User: The target is SsrA-binding protein: MSKKNSKNKAGSNTIALNRSARHEYFIEEKIEAGLSLQGWEVKSLRAGKANISEAYVIFRDGEAYLFGSSFLPLQAASSHVVCDPTRTRKLLLSRRELDKLESLIARQGYTVVPLALYWKQCWVKVEIGLVKGKKEHDKREDTKAREWDREKARIMKNKHRG
The starting nanobody, numbered sequentially like the target, is: QVQLQESGGGLVQPGGSLRLSCAASGRTSGIVSVSWFRQAPGKEREFVAVAFLRSGKTFYADSVQGRFTVSRDDAKNTVYLQMNSLKPEDTAVYYCAILRFDGSNPSPTYWGQGTQVTVSS

Folding the sequences together gives this model.
Amino acid sequence: MSKKNSKNKAGSNTIALNRSARHEYFIEEKIEAGLSLQGWEVKSLRAGKANISEAYVIFRDGEAYLFGSSFLPLQAASSHVVCDPTRTRKLLLSRRELDKLESLIARQGYTVVPLALYWKQCWVKVEIGLVKGKKEHDKREDTKAREWDREKARIMKNKHRG
Amino acid sequence: QVQLQESGGGLVQPGGSLRLSCAASGRTSGIVSVSWFRQAPGKEREFVAVAFLRSGKTFYADSVQGRFTVSRDDAKNTVYLQMNSLKPEDTAVYYCAILRFDGSNPSPTYWGQGTQVTVSS
Repeated sequence: MSKKNSKNKAGSNTIALNRSARHEYFIEEKIEAGLSLQGWEVKSLRAGKANISEAYVIFRDGEAYLFGSSFLPLQAASSHVVCDPTRTRKLLLSRRELDKLESLIARQGYTVVPLALYWKQCWVKVEIGLVKGKKEHDKREDTKAREWDREKARIMKNKHRG
Repeated sequence: QVQLQESGGGLVQPGGSLRLSCAASGRTSGIVSVSWFRQAPGKEREFVAVAFLRSGKTFYADSVQGRFTVSRDDAKNTVYLQMNSLKPEDTAVYYCAILRFDGSNPSPTYWGQGTQVTVSS
């Protein structure tokens, strides 16, 4: 029953999806953010060379960042800049949105992850989700996941002490 | 205070193989990904491969896809780059780099010192 009016998530404007997020998390809220990009990153995104499934949103000094995303460079030889695919990238959110998200992640159990990366006209947008983990995962990964989560929580707590 | 040491570089004929190592020491908690870059004379440092430690997923530059493979030994805090079917255009200094979640803004990339790979007949 797919019609031209269907809400197809993998439409022509989609760059990348975090497909595992709905299986790993309870998604409480979704927010659209902008993304500050270098020129080579825009070219990578036009070619669909992006992965956001490893990424998180971190908050530092009153700003939000997309951490651990991977935008694979198409060609580095003509650039005068090092094209680091896992560069930490600034998210563009309103002050109200930033304050809300920062307050919520200061409470236990919340994190913010990217859900989708897409074009909106000529701008790259990222849908970010306020989520809580479902935590019943593969035992082999559990120790590393706990280490990652503890380190993230430690950093977030230290930021609020400032 | 994380230190990275590459090794395994050398001279090899076209079609040959090398295995590079990147050993991490010091503060190694919070490492999210380990990447390989290379820099040929007169060029900028370019991406080769990345491995994400939590998921085990790997991604490669198109120029090395199918020839290079990243693997790791968690007990030794070491990541490897297996390079097969080497070509003269693979000649470069190879660097490992890590992305570590440490609270800094911007988060610094931690680079190794590099190891030379020369592919020549």

Advisor: All structures and binding outcomes here are predictions, with no experimental measurements behind them.

User: Do R27Y, S33T and S104G confer improved recognition of the target?

Advisor: No, predicted recognition worsens. In CDR1, Tyr27 gains a hydrogen bond to target Arg154, while Thr33 only grazes target Thr86, as serine did. In CDR3, Gly104 loses the backbone hydrogen bond to target Arg60, which may outweigh the gain. The starting design remains the running best.

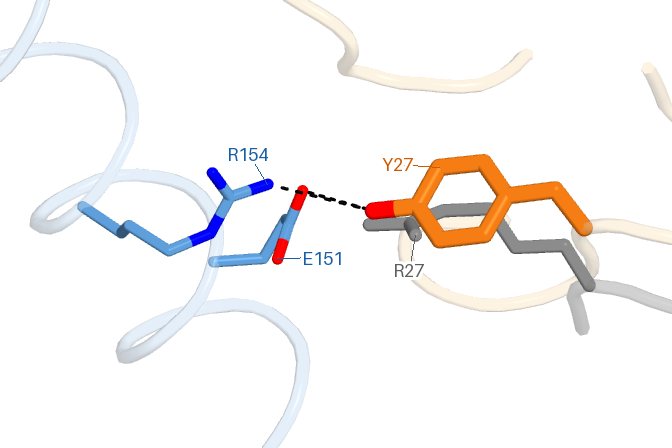
R27Y near target Glu151 and Arg154, with the old side chain gray, the new one orange and target residues blue. Only one of the repeated predictions is pictured each time, with dashes for its possible hydrogen bonds; only those that persist from model to model count as bonds in the text.

User: Do S35D and L99F improve binding, or are they a liability?

Advisor: They're a large predicted liability and are dropped. The variant has no reliable pose, so any reason is an inference. Aspartate at CDR1 position 35 would bring negative charge near target Asp84, and phenylalanine may crowd the spot where CDR3's Leu99 meets target Phe67.

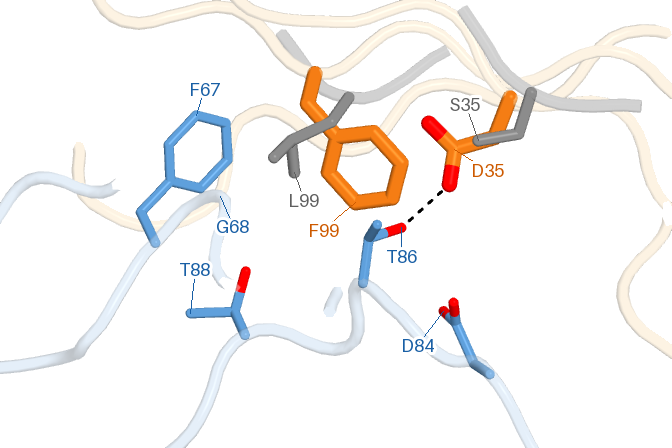
L99F and S35D with target Phe67, Asp84 and Thr86.

User: If R54Y, K57R and S107D were made, would binding suffer?

Advisor: Yes, predicted binding would suffer badly, so none is kept. In CDR2, Arg54 rests against target Ala145 and Lys57 hydrogen-bonds to target Ser53, while CDR3's Ser107 brushes target Phe67 and Thr88. With no trustworthy pose for the variant, the damage can't be traced to one mutation.

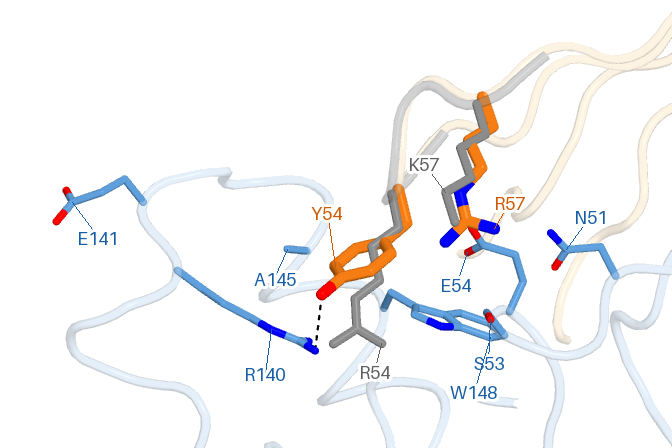
R54Y and K57R with target Ser53, Glu54 and Ala145.

User: Do F101G, S104A and S107G confer improved recognition?

Advisor: No, predicted recognition worsens sharply, leaving no dependable pose, and the start stays. CDR3's Phe101 nestles among target Ile58, Phe67, Trp148, Lys152 and Ile155. Glycine would empty that largely hydrophobic site, the likeliest cause, although the other mutations may contribute.

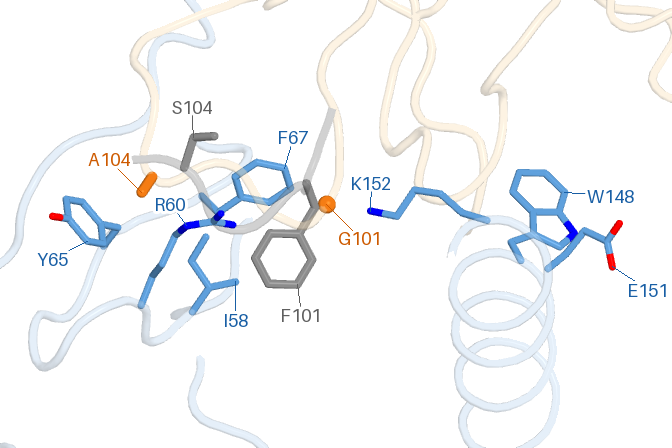
F101G and S104A with target Ile58, Arg60, Phe67 and Trp148.

User: Do T58A and S107T improve binding, or are they a liability?

Advisor: They improve predicted binding, giving a new running best. CDR2 position 58 has no lasting target contact either way, but Thr107 now sits against target Phe67, plausibly through its added methyl group. Elsewhere, binder Lys57 loses its hydrogen bond to target Ser53. Target Lys144 also loses its salt bridge with binder Asp74 and its unfavorable closeness to binder Arg72.

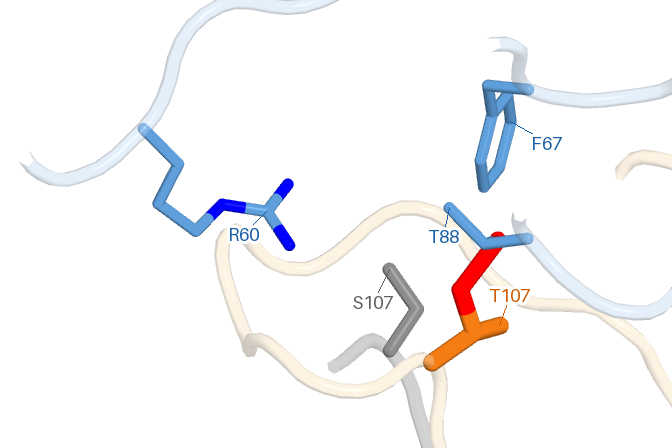
S107T with target Arg60, Phe67 and Thr88.

User: If F52R and S104G were added, would binding suffer?

Advisor: Yes, binding is expected to suffer greatly, and both are discarded. CDR2's Phe52 lies against target Glu54, Ser70 and Thr86, whereas binder Ser104 now only skims target Arg60. The variant's pose is unresolved, but a flexible, charged arginine may be a poor substitute for the flat ring.

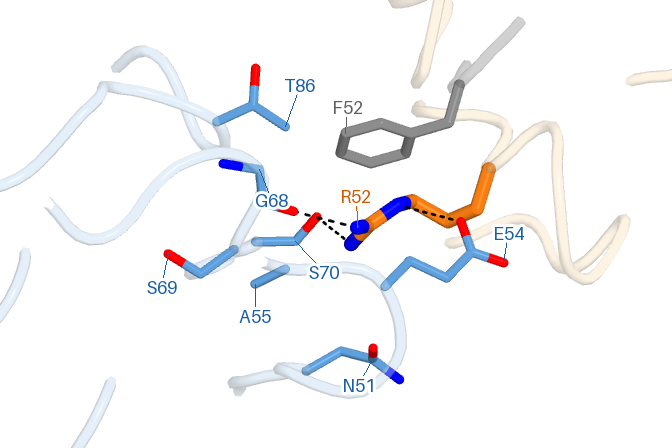
F52R with target Glu54, Ser70 and Thr86.

User: Do S33N, G103Q and N105S confer improved recognition?

Advisor: No, predicted recognition falls steeply, without a credible pose, so the running best stands. Binder Ser33 contributes little contact. In CDR3, however, Gly103 hydrogen-bonds through its backbone to target Arg60, and Asn105 touches that arginine and hydrogen-bonds to target Tyr65. Enlarging one and shortening the other could unsettle the loop.

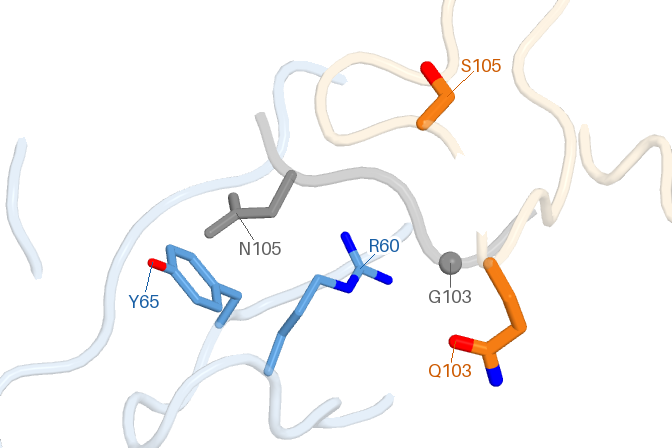
G103Q and N105S, overlaid on the earlier design's pose, with target Arg60 and Tyr65.

User: Do S29F, S35K and N105I improve binding, or are they a liability?

Advisor: They improve predicted binding, and all are carried forward. Where Ser35 hardly reached target Thr86, Lys35 hydrogen-bonds to it, contacts target Pro85 and forms a salt bridge with target Asp84. That charge pairing may explain the gain and fits the earlier loss with aspartate. Ile105 gives up the hydrogen bond to target Tyr65 but still rests on it and Arg60. CDR1's Phe29 makes no consistent contact in this variant.

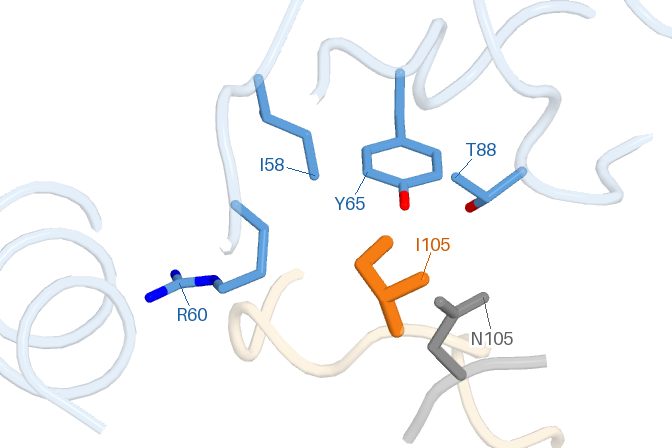
N105I with target Ile58, Arg60 and Tyr65.

User: If R54K and I105L were made, would binding suffer?

Advisor: Yes, predicted binding would drop a long way, so neither stays. Binder Arg54 now hydrogen-bonds to target Tyr56; lysine loses that bond and sits near target Arg140, where like charges may repel. Leu105 keeps isoleucine's contacts and adds target Ile58, and binder Phe101 gains target Tyr56. Position 54 therefore looks more responsible, though it isn't tested alone.

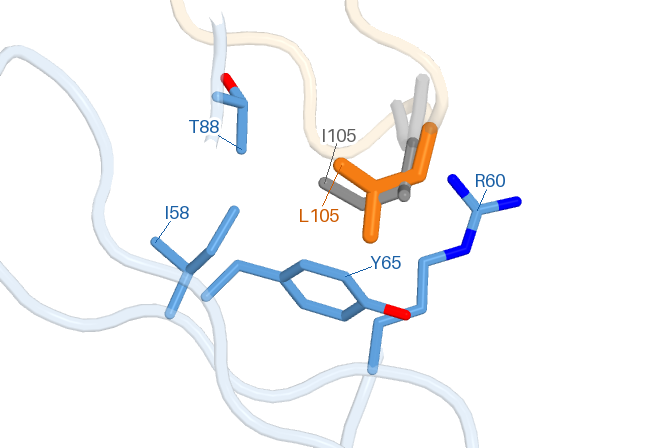
I105L with target Ile58, Arg60 and Tyr65.

User: Do G30F and S104G confer improved recognition?

Advisor: No, modelled recognition worsens, and both are set aside. In CDR1, Phe30 lies against target Trp148 and Lys152, where glycine scarcely made contact, and binder Phe101 picks up target Tyr56. But Gly104 adds only faint contacts, and binder Ile105 loses target Tyr65. Glycine may loosen CDR3, since every variant carrying S104G fares worse, though always alongside other mutations.

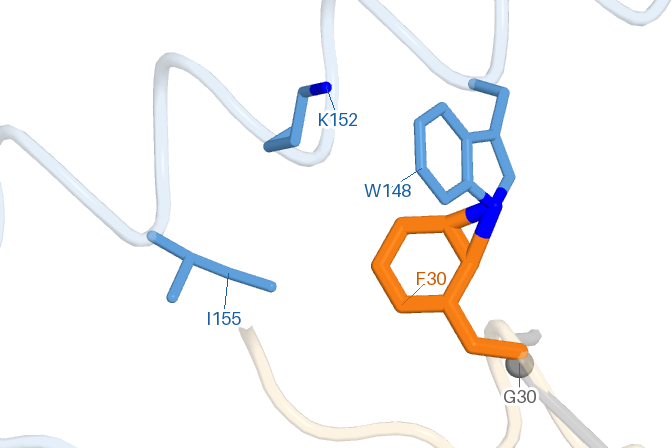
G30F with target Trp148, Lys152 and Ile155.

User: Do G30M and F52Y improve binding, or are they a liability?

Advisor: They improve predicted binding and join the running best. Met30 stretches along the target helix bearing Trp148, Glu151, Lys152 and Ile155. Tyr52 keeps a ring against target Glu54 and Ser70, and its hydroxyl allows hydrogen bonds to Ser70 and the backbone of Gly68 and Ser70. That suits a loop with polar groups on offer. Binder Phe101 also gains target Tyr56.

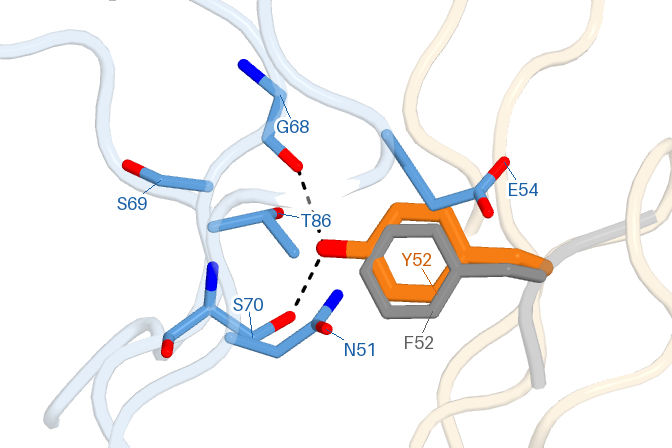
F52Y with target Glu54, Gly68 and Ser70.

User: If Y52F and G103N were made, would binding suffer?

Advisor: Yes, predicted binding would suffer, so Tyr52 and Gly103 stay. Phe52 forfeits the hydrogen bonds to target Gly68 and Ser70. Asn103 trades the backbone bond to target Arg60 for bonds to the backbone of target Ile155 and Asn158, while binder Ile105 slips off target Ile58. Either mutation could be responsible.

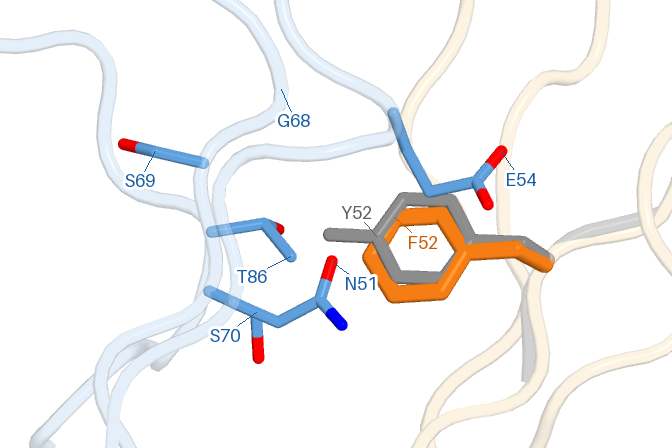
Y52F with target Glu54, Gly68 and Ser70.

User: Do S33H, F59L and L99I confer improved recognition?

Advisor: No, predicted recognition is far poorer, and none is retained. His33 gains contact with target Gly68 and Thr86. However, CDR2's Leu59 holds target Leu72 without reaching Asn51 as phenylalanine did, and Ile99 keeps target Phe67 but loses Thr86. Binder Met30 and Lys35 also shed contacts, suggesting that the altered shapes disturb the wider fit.

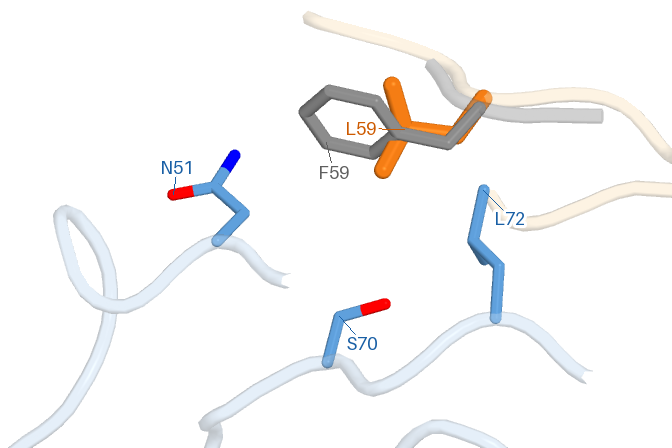
F59L with target Asn51, Ser70 and Leu72.

User: Do F29S, M30G and T107S improve binding, or are they a liability?

Advisor: Neither; they're about neutral in the predictions, and the running best is unchanged. These reversions largely remove Phe29's current contacts with target Glu147 and Glu151, Met30's contacts along the same helix, and Thr107's hydrogen bond to target Thr88. Binder Phe101 gains target Trp148, perhaps compensating. This suggests that Tyr52 mattered more than Met30 in their shared gain.

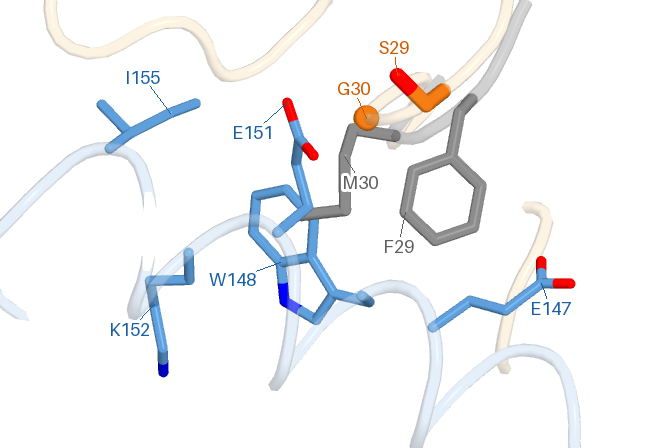
M30G and F29S with target Glu147, Trp148, Glu151 and Ile155.

User: If R54F and F101L were made, would binding suffer?

Advisor: Yes, predicted binding would suffer severely, with no convincing pose, and both are rejected. Phenylalanine cannot make the salt bridge that binder Arg54 now forms with target Asp149. Leucine probably underfills Phe101's site among target Tyr56, Ile58, Phe67, Lys152, Ile155 and Met156.

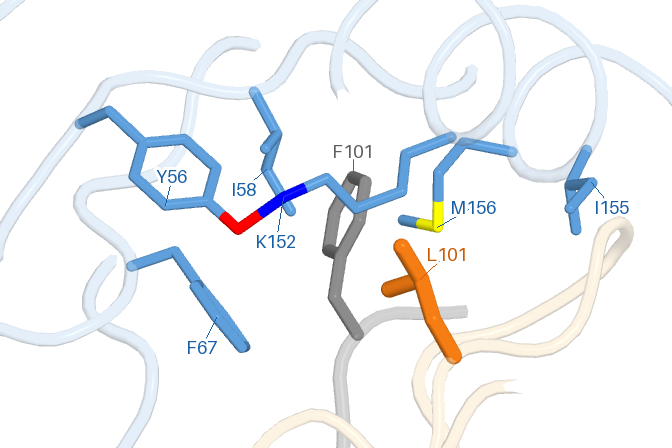
F101L with target Tyr56, Ile58, Phe67 and Ile155.

User: Which design is best overall, and what does this target want?

Advisor: The best carries S29F, G30M, S35K, F52Y, T58A, N105I and S107T. It has a confidently modelled interface and is predicted to bind far better than the start: QVQLQESGGGLVQPGGSLRLSCAASGRTFMIVSVKWFRQAPGKEREFVAVAYLRSGKAFYADSVQGRFTVSRDDAKNTVYLQMNSLKPEDTAVYYCAILRFDGSIPTPTYWGQGTQVTVSS

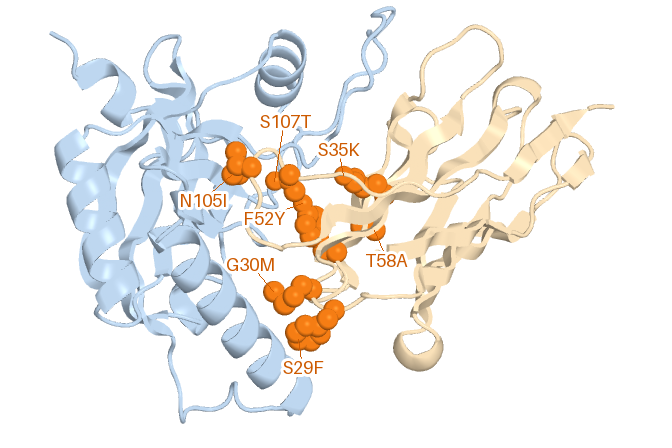
The final complex, with the target pale blue, the binder pale orange and side chains that differ from the start as orange spheres.

The predictions favor a large aromatic at binder position 101, with Leu99 beside target Phe67, and Gly103 and Ile105 against target Arg60. They favor lysine at 35 for target Asp84, tyrosine at 52 for the target's Gly68–Ser70 loop, arginine at 54 near target Asp149, and phenylalanine at 59 against target Leu72. Framework residues Phe37, Phe47 and Asp62, never varied, meet target Pro85, Pro73 and Lys49, respectively. Binder positions 29, 30 and 107 appear more forgiving.

Since the mutations come in groups, these preferences are inferences. The predictions argue against shrinking Phe101, replacing Arg54, enlarging Gly103, and placing an acid at 35 or glycine at 104.